A methionine, held in a loop between two strands, was the most distinctive residue of this site. It belonged to the target, a flavin oxidoreductase from Bacillales, whose sequence here may be one domain of the full protein. On one side of the methionine ran a strand with phenylalanines and an aspartate; beyond it lay tryptophans, a histidine and a glutamate. A binder therefore met greasy, aromatic and charged surface close together. Every structure and every binding result described below came from computation; nothing was measured in a laboratory.

Target sequence: MVDDKSFRDVLGRWVTGVAVITTVWKDQVHGMTDNAVMSVSLKPPLILISIDEKASMLAKVRAANNFAVSILSSEQKALSQHFAGQRQSKETVDFDGFMGWPVIKNALAYIACKVHDARQAGDHVLFLGEVEHLWARSGRPLIFYQGRYHALQDMEDKK
Starting binder, a minibinder of 81 residues: GKEYYESDAELLHSFLKYEKKLKTNIAAKYFLQSLFKAYKKFDKNSKEGKILFKIIMKVIKKYPDAGKEIYKKLKKARKEQ

Structure prediction before any mutation:
Amino acid sequence: MVDDKSFRDVLGRWVTGVAVITTVWKDQVHGMTDNAVMSVSLKPPLILISIDEKASMLAKVRAANNFAVSILSSEQKALSQHFAGQRQSKETVDFDGFMGWPVIKNALAYIACKVHDARQAGDHVLFLGEVEHLWARSGRPLIFYQGRYHALQDMEDKK
Amino acid sequence: GKEYYESDAELLHSFLKYEKKLKTNIAAKYFLQSLFKAYKKFDKNSKEGKILFKIIMKVIKKYPDAGKEIYKKLKKARKEQ
């Protein structure tokens, strides 16, 4: 009925930021690029992330029962590409600590979560994360639109 | 840029609560990094600096391998203050 290309093309009109989801499993940090992050609730404070059922991160988030979201700055395109195309990396990534959660160093914002619930939704699992800690700084976000990375531009460039 | 911690007391309370949940060397490693960044914001003789120092040393004692790097940095920071 709806083909994958049409689905991705139409949904690509919905601009997003870019995040890296991190967790610790068996004494190792694991990360995955994800742009399917959504605010859900204020009371309790909940966010939602979507993880492909084929992703190795799925089992790790289930087992750890926690995760962090690092919202990437405009300067972190290479980190996004790294965690999007390579689940198993031998490269040393410079992680930082946020209340015992591993996070991406120099990111724009951190959201540290415990898993509140998880639900299969077609070929993805939706995790509701109850937010335990937050942090943000000023800066410009990494933007994702129609399958490509972009920089934020102010609308007042032309008067 | 604004930080989302509401007060110094609430931040310290969060550190104390999380310390009791530590179970692994790798979590302790990342927790110590967070603690040390907070520690550097305060004078070592302030109430906050003294509380943070005590938490850091408690974690290092329990997880010495995780704490080796932070212990060196802590000693250096205290001499320079």
């Amino acid at each position: 009925m709806v083909d994958d290309k049409s689905f991705r093309d139409v949904l690509g009109r919905w601009v997003t930021g870019v995040a890296v989801i991190t967790t610790v499993w068996k004494d190792q940090v694991h990360g995955m690029t994800d742009n399917a992050v959504m605010s859900v609730s204020l009371k309790p404070p909940l966010i939602l992330i979507s993880i492909d059922e084929k992703a190795s991160m799925l089992a790790k988030v289930r087992a750890a029962n926690n995760f962090a979201v690092s919202i990437l700055s405009s300067e972190q395109k290479a980190l996004s590409q790294h965690f999007a195309g390579q689940r198993q990396s031998k490269e040393t990534v410079d992680f930082d600590g946020f209340m015992g959660w591993p996070v991406i160093k120099n990111a724009l914002a951190y959201i540290a979560c415990k898993v509140h619930d998880a639900r299969q939704a077609g070929d993805h699992v939706l995790f509701l994360g109850e937010v335990e800690h937050l942090w943000a700084r000023s800066g410009r976000p990494l933007i994702f639109y129609q399958g490509r990375y972009h920089a934020l531009q102010d609308m007042e460039d032309k008067k | 840029g604004k930080e989302y911690y509401e007060s110094d007391a609430e931040l310290l309370h969060s550190f104390l609560k999380y310390e009791k949940k530590l179970k692994t060397n790798i979590a302790a490693k990342y927790f110590l990094q967070s603690l040390f960044k907070a520690y550097k914001k305060f004078d070592k003789n302030s109430k906050e600096g003294k509380i943070l120092f005590k938490i850091i040393m408690k974690v290092i004692k329990k997880y010495p391998d995780a704490g080796k790097e932070i212990y060196k940095k802590l000693k250096k920071a205290r001499k320079e203050q």

The methionine is the target's Met99. In the starting design, helix 1 of the binder reached it with Phe15 and Tyr18, and helix 2 with Phe31. Further along helix 2, Tyr30 covered the stretch from Phe95 to Pro102, while Lys37 formed a salt bridge with the target's Asp96. The binder's N-terminal loop placed Glu3 and Tyr4 against Trp135. Each mutant below was built on the working design, meaning the best one so far.

The first mutant carried the substitution Tyr30Gly, in the middle of helix 2. Its predicted binding was far weaker, so the starting design remained the working design. Tyr30 had rested against the target's Val29, Phe95, Asp96, Gly97, Gly100 and Pro102. With glycine there, the model no longer placed the residue reliably against the target. The likely reason is size: glycine has no side chain with which to cover that surface.

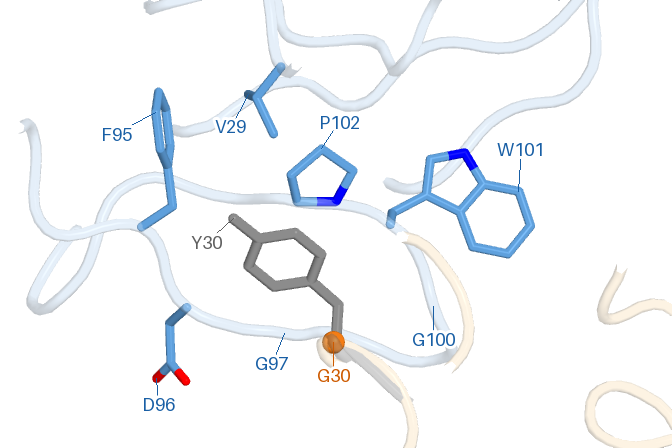
Tyr30Gly laid onto the earlier design's pose, with the old side chain gray, the new one orange and the target's residues blue, among them Phe95, Asp96, Trp101 and Pro102. These views use one predicted model apiece and draw its polar contacts as dashes; the discussion ignores those that don't recur across predictions.

Phe15Leu, in helix 1, was computed to be unfavorable, and the working design was kept. Phe15 had lain against the target's Met99. Leucine is also nonpolar, but it is smaller and has no ring, which may have left the methionine less well covered. The placement of Leu15 was itself uncertain, so its contacts could not be compared closely.

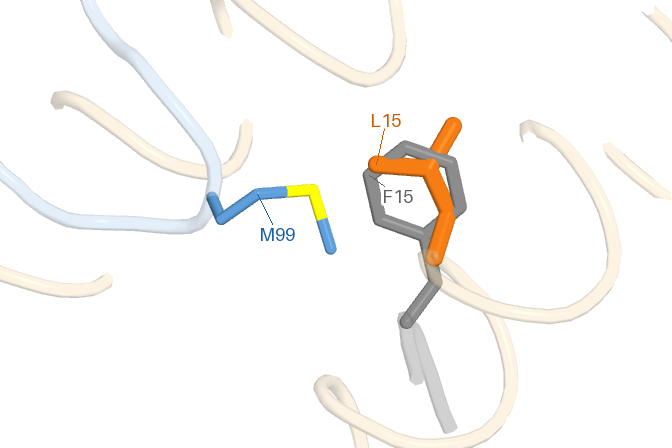
Phe15Leu beside the target's Met99.

The next substitution, Glu3Tyr, lay in the N-terminal loop. This mutant scored above its parent in predicted binding and became the working design. Glu3 had touched the target's Trp135; Tyr3 touched both Trp135 and Phe98. Nearby, the backbones of the binder's Lys2 and Tyr4 formed hydrogen bonds with the backbones of the target's Ala136 and Leu134, and Tyr5 gained a hydrogen bond with His133. An aromatic ring probably suited the aromatic surface better than a charged carboxylate did.

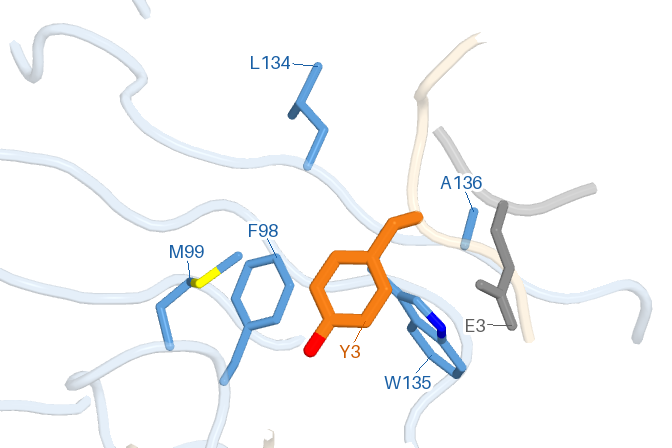
Glu3Tyr in the N-terminal loop, near the target's Phe98, Leu134, Trp135 and Ala136.

Gln33Lys changed a polar position in helix 2. Binding was predicted to be stronger, and the substitution was carried forward. The side chain of Gln33 had made a hydrogen bond to the backbone of the target's Gly97. Lys33 gave that up, but formed a salt bridge with Asp94, a hydrogen bond to the backbone of Phe95 and a contact with Asp96. Lysine's positive charge plausibly suited this acidic patch better than a neutral amide.

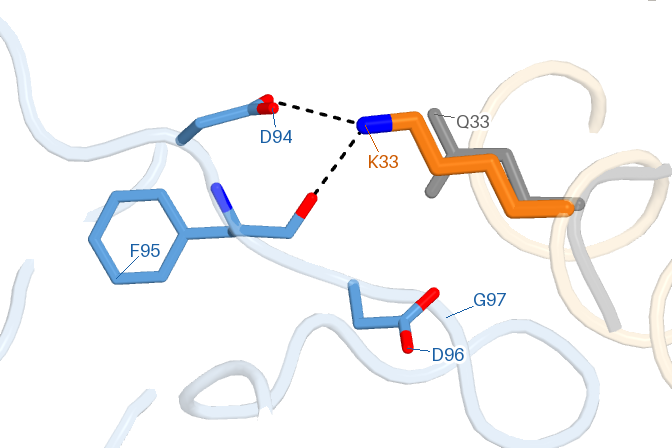
Gln33Lys in helix 2, near the target's Asp94, Phe95, Asp96 and Gly97.

Two substitutions then arrived together: Gly1Ser at the N-terminus and Tyr18Glu in helix 1. The pair was computed to be favorable, and both entered the working design. Gly1 had only grazed the target around Trp135, whereas Ser1 rested against that tryptophan. Tyr18 had covered Met99, Gly100 and Trp101. Glu18 kept Trp101 and gained contact and a hydrogen bond with His133, though it also sat near Glu132, a like charge. Around them, Tyr5 reached Met99 and Phe31 reached Gly100, while Phe31 lost a backbone hydrogen bond with Met99. The new bond to His133 may have helped, but this mutant could not separate the two substitutions.

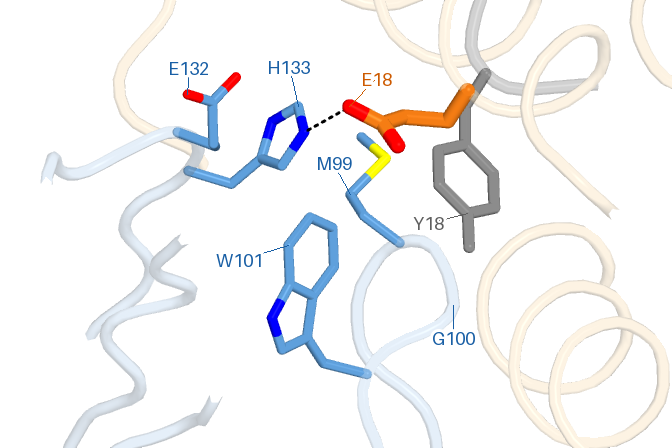
Tyr18Glu in helix 1, near the target's Met99, Gly100, Trp101, Glu132 and His133.

Glu18Phe tested the same position alone. It was expected to hurt binding, so Glu18 stayed. Phe18 recovered contact with the target's Met99 and Gly100 and kept Trp101, but the contact and hydrogen bond with His133 disappeared. Phe31 regained its backbone hydrogen bond with Met99 and lost its touch on Gly100. Since phenylalanine cannot form a side-chain hydrogen bond with His133, losing that polar partner probably outweighed the added greasy contact and the relief from Glu132.

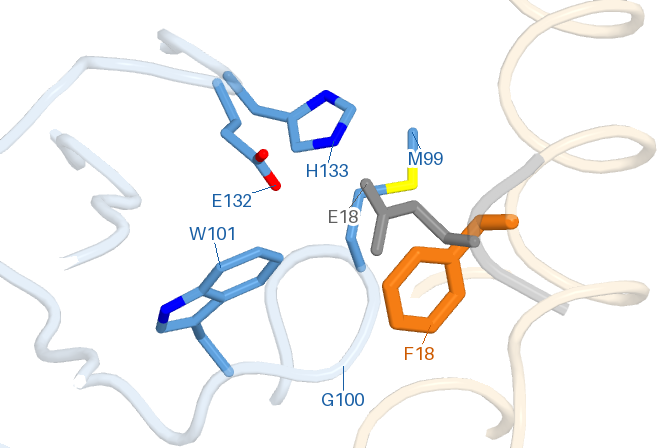
Glu18Phe in helix 1, near the target's Met99, Gly100, Trp101, Glu132 and His133.

Ile26Leu, near the start of helix 2, scored below the working design in predicted binding and was dropped. Both side chains met the target's Val24, Asp27 and Gln28. Isoleucine and leucine are equally greasy and equal in size, differing only in where they branch. The contacts therefore did not explain the result, and a difference in fit remains only a possibility.

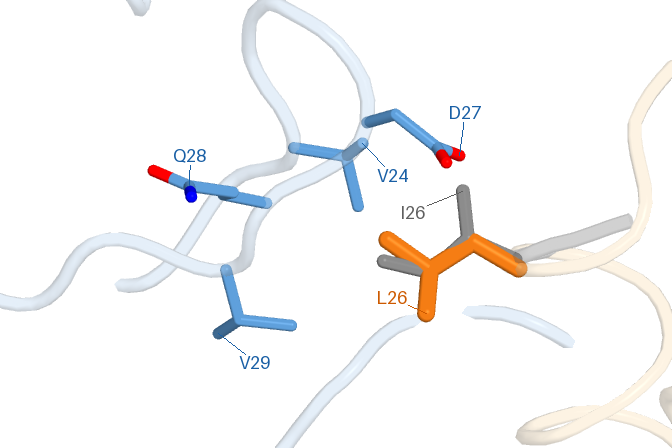
Ile26Leu in helix 2, near the target's Val24, Asp27, Gln28 and Val29.

With Phe31Met, also in helix 2, predicted binding was essentially unchanged. The substitution was not carried forward. Phe31 had rested against the target's Met99 and Gly100, while Met31 made only slight contact with Gly100. In the same model, the binder's Ser14 moved into contact with Met99. That new contact may have offset part of what the ring had supplied.

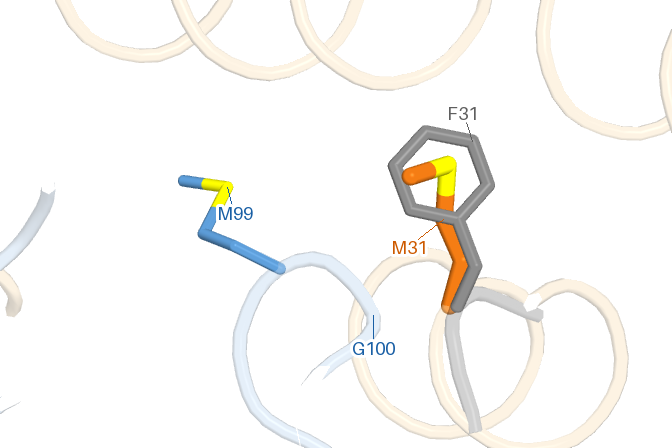
Phe31Met in helix 2, near the target's Met99 and Gly100.

Lys2Gly in the N-terminal loop came with Phe36Leu in helix 2. Together they were expected to help, and both joined the working design. The backbone of Lys2 had been hydrogen-bonded to that of the target's Ala136; Gly2 merely brushed Trp135, Ala136 and Arg137. Tyr3 took over the backbone bond to Ala136 but left Phe98 and Trp135. Tyr4 gained contact with Phe98 and Tyr5 with Leu134, while Ser1 lost Trp135. Position 36 had no lasting contact with the target before or after. The loop had evidently resettled, but these exchanges did not show why the pair was favored, or which substitution mattered.

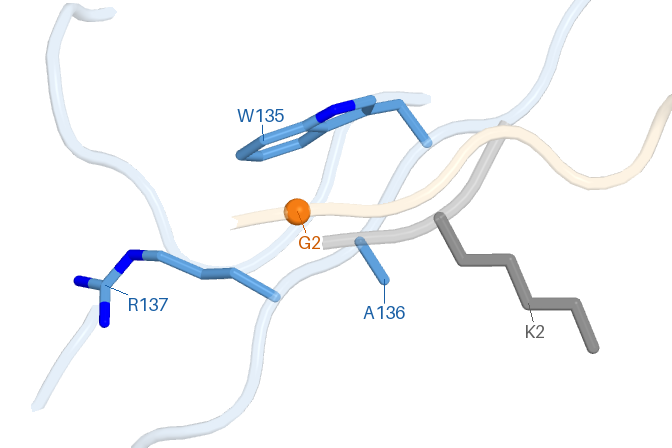
Lys2Gly, with the old binder laid onto the new pose, near the target's Trp135, Ala136 and Arg137.

The following mutant combined Tyr4Lys in the loop with Lys37Asn in helix 2. It was predicted to bind about as well as its parent, and neither substitution was kept. Tyr4 had lain against the target's Phe98 and Trp135. Lys4 instead touched Leu134 and Ala136 and made a backbone hydrogen bond with Leu134. Tyr3 moved back onto Phe98 and Trp135, and Gly2 replaced it in the backbone bond to Ala136, while Tyr5 withdrew from Leu134 and Trp135. At the other site, Asn37 exchanged the salt bridge with Asp96 for a hydrogen bond. One aromatic residue standing in for another may have balanced the loss of Tyr4, though effects at the two sites could also have cancelled.

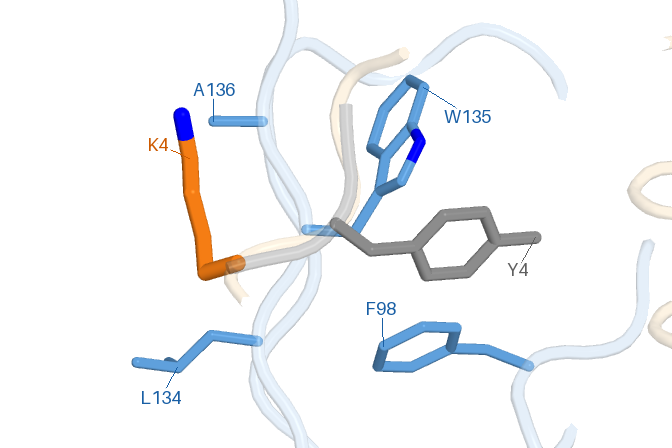
Tyr4Lys in the N-terminal loop, near the target's Phe98, Leu134, Trp135 and Ala136.

Leu11Ala in helix 1 was paired with Phe31Lys in helix 2. Predicted binding was far weaker, and the working design stood. Leu11 had made only marginal contact with the target's Met99, whereas Phe31 had covered Met99 and Gly100. Neither replacement was placed with any certainty in the model. Putting a charged lysine against a nonpolar methionine is a plausible cause, but the two substitutions were never tested apart.

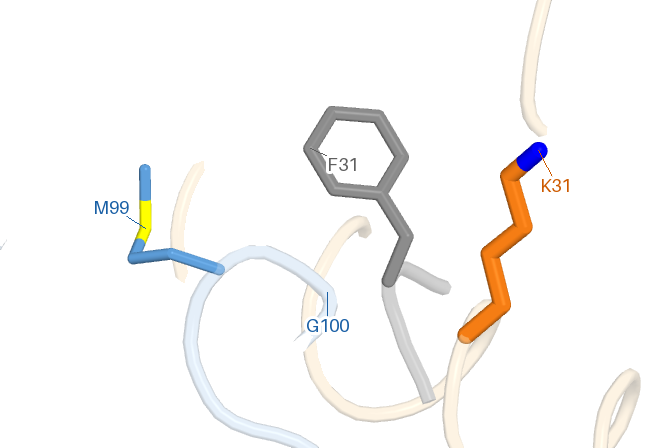
Phe31Lys in helix 2, near the target's Met99 and Gly100.

Ile70Ala lay in helix 4, away from the interface. It left predicted binding level with the working design, which was retained. Neither the isoleucine nor the alanine had a lasting contact with the target, so the lack of effect was consistent with the position's distance from the site.

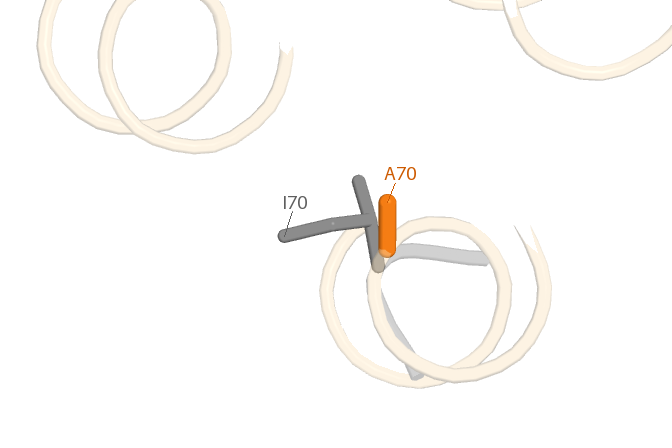
Ile70Ala in helix 4, where no target residue is close enough to be drawn.

Ala27Gly returned to helix 2. It, too, was computed to be neutral, and Ala27 remained. Both the alanine and the glycine only skimmed the target's Gly100. Removing one small methyl group from so light a contact would be expected to change little at the interface.

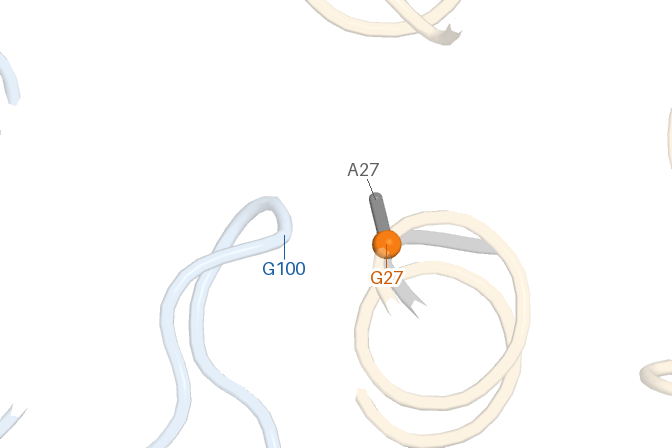
Ala27Gly in helix 2, near the target's Gly100.

Another pair, Ala27Val and Tyr30Leu, changed neighboring parts of helix 2. The mutant scored above the working design in predicted binding and replaced it. Val27 reached the target's Val24, which Ala27 had not. Leu30 kept Gly97, Gly100 and Pro102 but gave up Tyr30's contacts with Val29, Phe95 and Asp96. The larger nonpolar side chain at position 27 may have paid for that loss; the pair did not reveal each substitution's share.

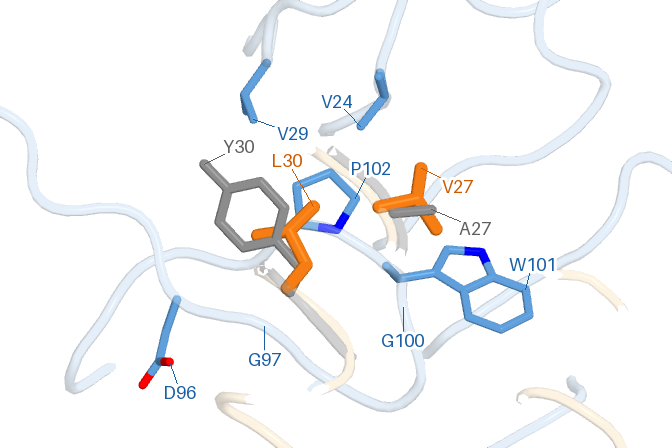
Ala27Val and Tyr30Leu in helix 2, near the target's Val24, Val29, Asp96, Gly97, Gly100, Trp101 and Pro102.

Phe15Met in helix 1 was then joined by Leu30Tyr in helix 2. The combination was computed to be highly unfavorable, and the working design was unchanged. Met15 still lay against the target's Met99, and Tyr30 recovered its contacts with Val29, Phe95 and Asp96. Elsewhere, Ser14 left Met99, Lys17 lost a salt bridge with Glu132, and Val27 came away from Val24. These losses may account for part of the drop, although the blame could not be divided between the two substitutions.

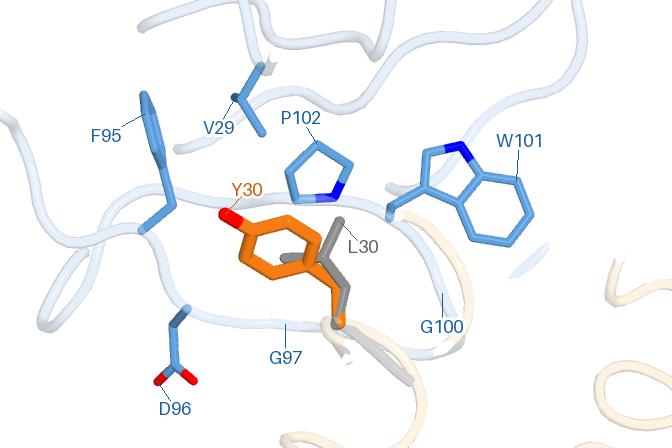
Leu30Tyr in helix 2, near the target's Val29, Phe95, Asp96, Gly97, Gly100, Trp101 and Pro102.

Tyr4Lys reappeared, this time with Ser14Thr in helix 1. Binding was predicted to be weaker, and both were set aside. Tyr4 had covered the target's Phe98 and Trp135, while Lys4 hardly met Leu134. Thr14 still touched Met99, as Ser14 had. Gly2 took over from Tyr3 in the backbone bond to Ala136, and Tyr5 exchanged contact with Leu134 and Trp135 for a hydrogen bond with His133. The lost aromatic cover is a likely contributor, but Ser14Thr cannot be excluded.

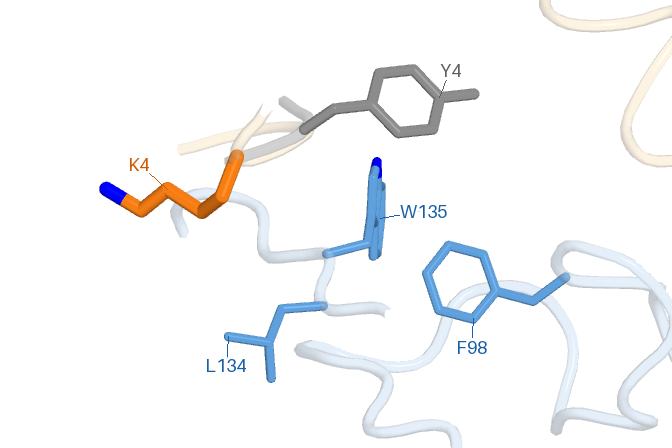
Tyr4Lys in the N-terminal loop, near the target's Phe98, Leu134 and Trp135.

The overall best was therefore the mutant that brought in Val27 and Leu30, together with the substitutions carried forward before it. Its predicted binding was far stronger than that of the starting design, and its interface was modelled with confidence.

Best design: SGYYYESDAELLHSFLKEEKKLKTNIVAKLFLKSLLKAYKKFDKNSKEGKILFKIIMKVIKKYPDAGKEIYKKLKKARKEQ

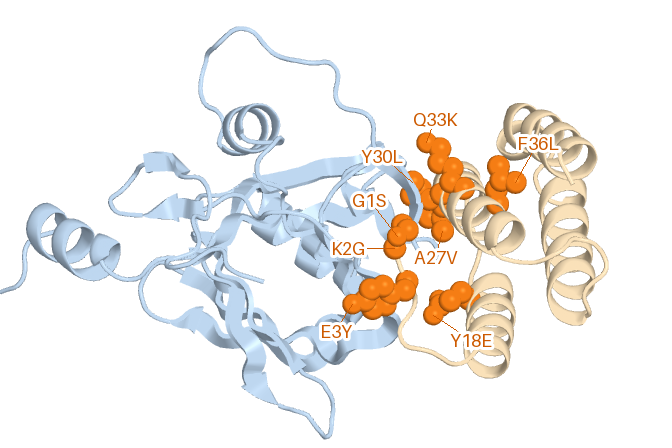
The whole complex of the best design, with the target pale blue, the binder pale orange, and the side chains that differ from the start shown as orange spheres.

For this target, the predictions favored a nonpolar surface around Met99, edged by well-placed charges. Binder position 15 called for phenylalanine: leucine was worse alone, and methionine was much worse in a pair. Position 31 accepted phenylalanine or methionine, while lysine appeared in a mutant that failed badly alongside Leu11Ala. Position 26 favored isoleucine over leucine, for reasons the contacts did not show.

Position 30 needed a side chain of real size, and glycine was strongly disfavored. Leucine was favored there only in company with Val27, so its preference over tyrosine stayed unsettled. At position 27, glycine matched alanine, and valine was promising but never tested alone.

The charged edge rewarded matching. Lysine at position 33 suited the acidic stretch around Asp94 and Asp96. At position 37, lysine made a salt bridge with Asp96, and asparagine seemed tolerable in a pair. Glutamate at position 18 was favored over phenylalanine, apparently for its bond with His133, despite the nearby Glu132.

In the N-terminal loop, tyrosine was favored over glutamate at position 3. Tyrosine at position 4 remained the safer choice facing Phe98 and Trp135, because lysine there was neutral in one pairing and worse in another. The predictions warned most clearly against stripping away the side chain at position 30 and shrinking the ring at position 15; a positive charge facing Met99 also looked risky.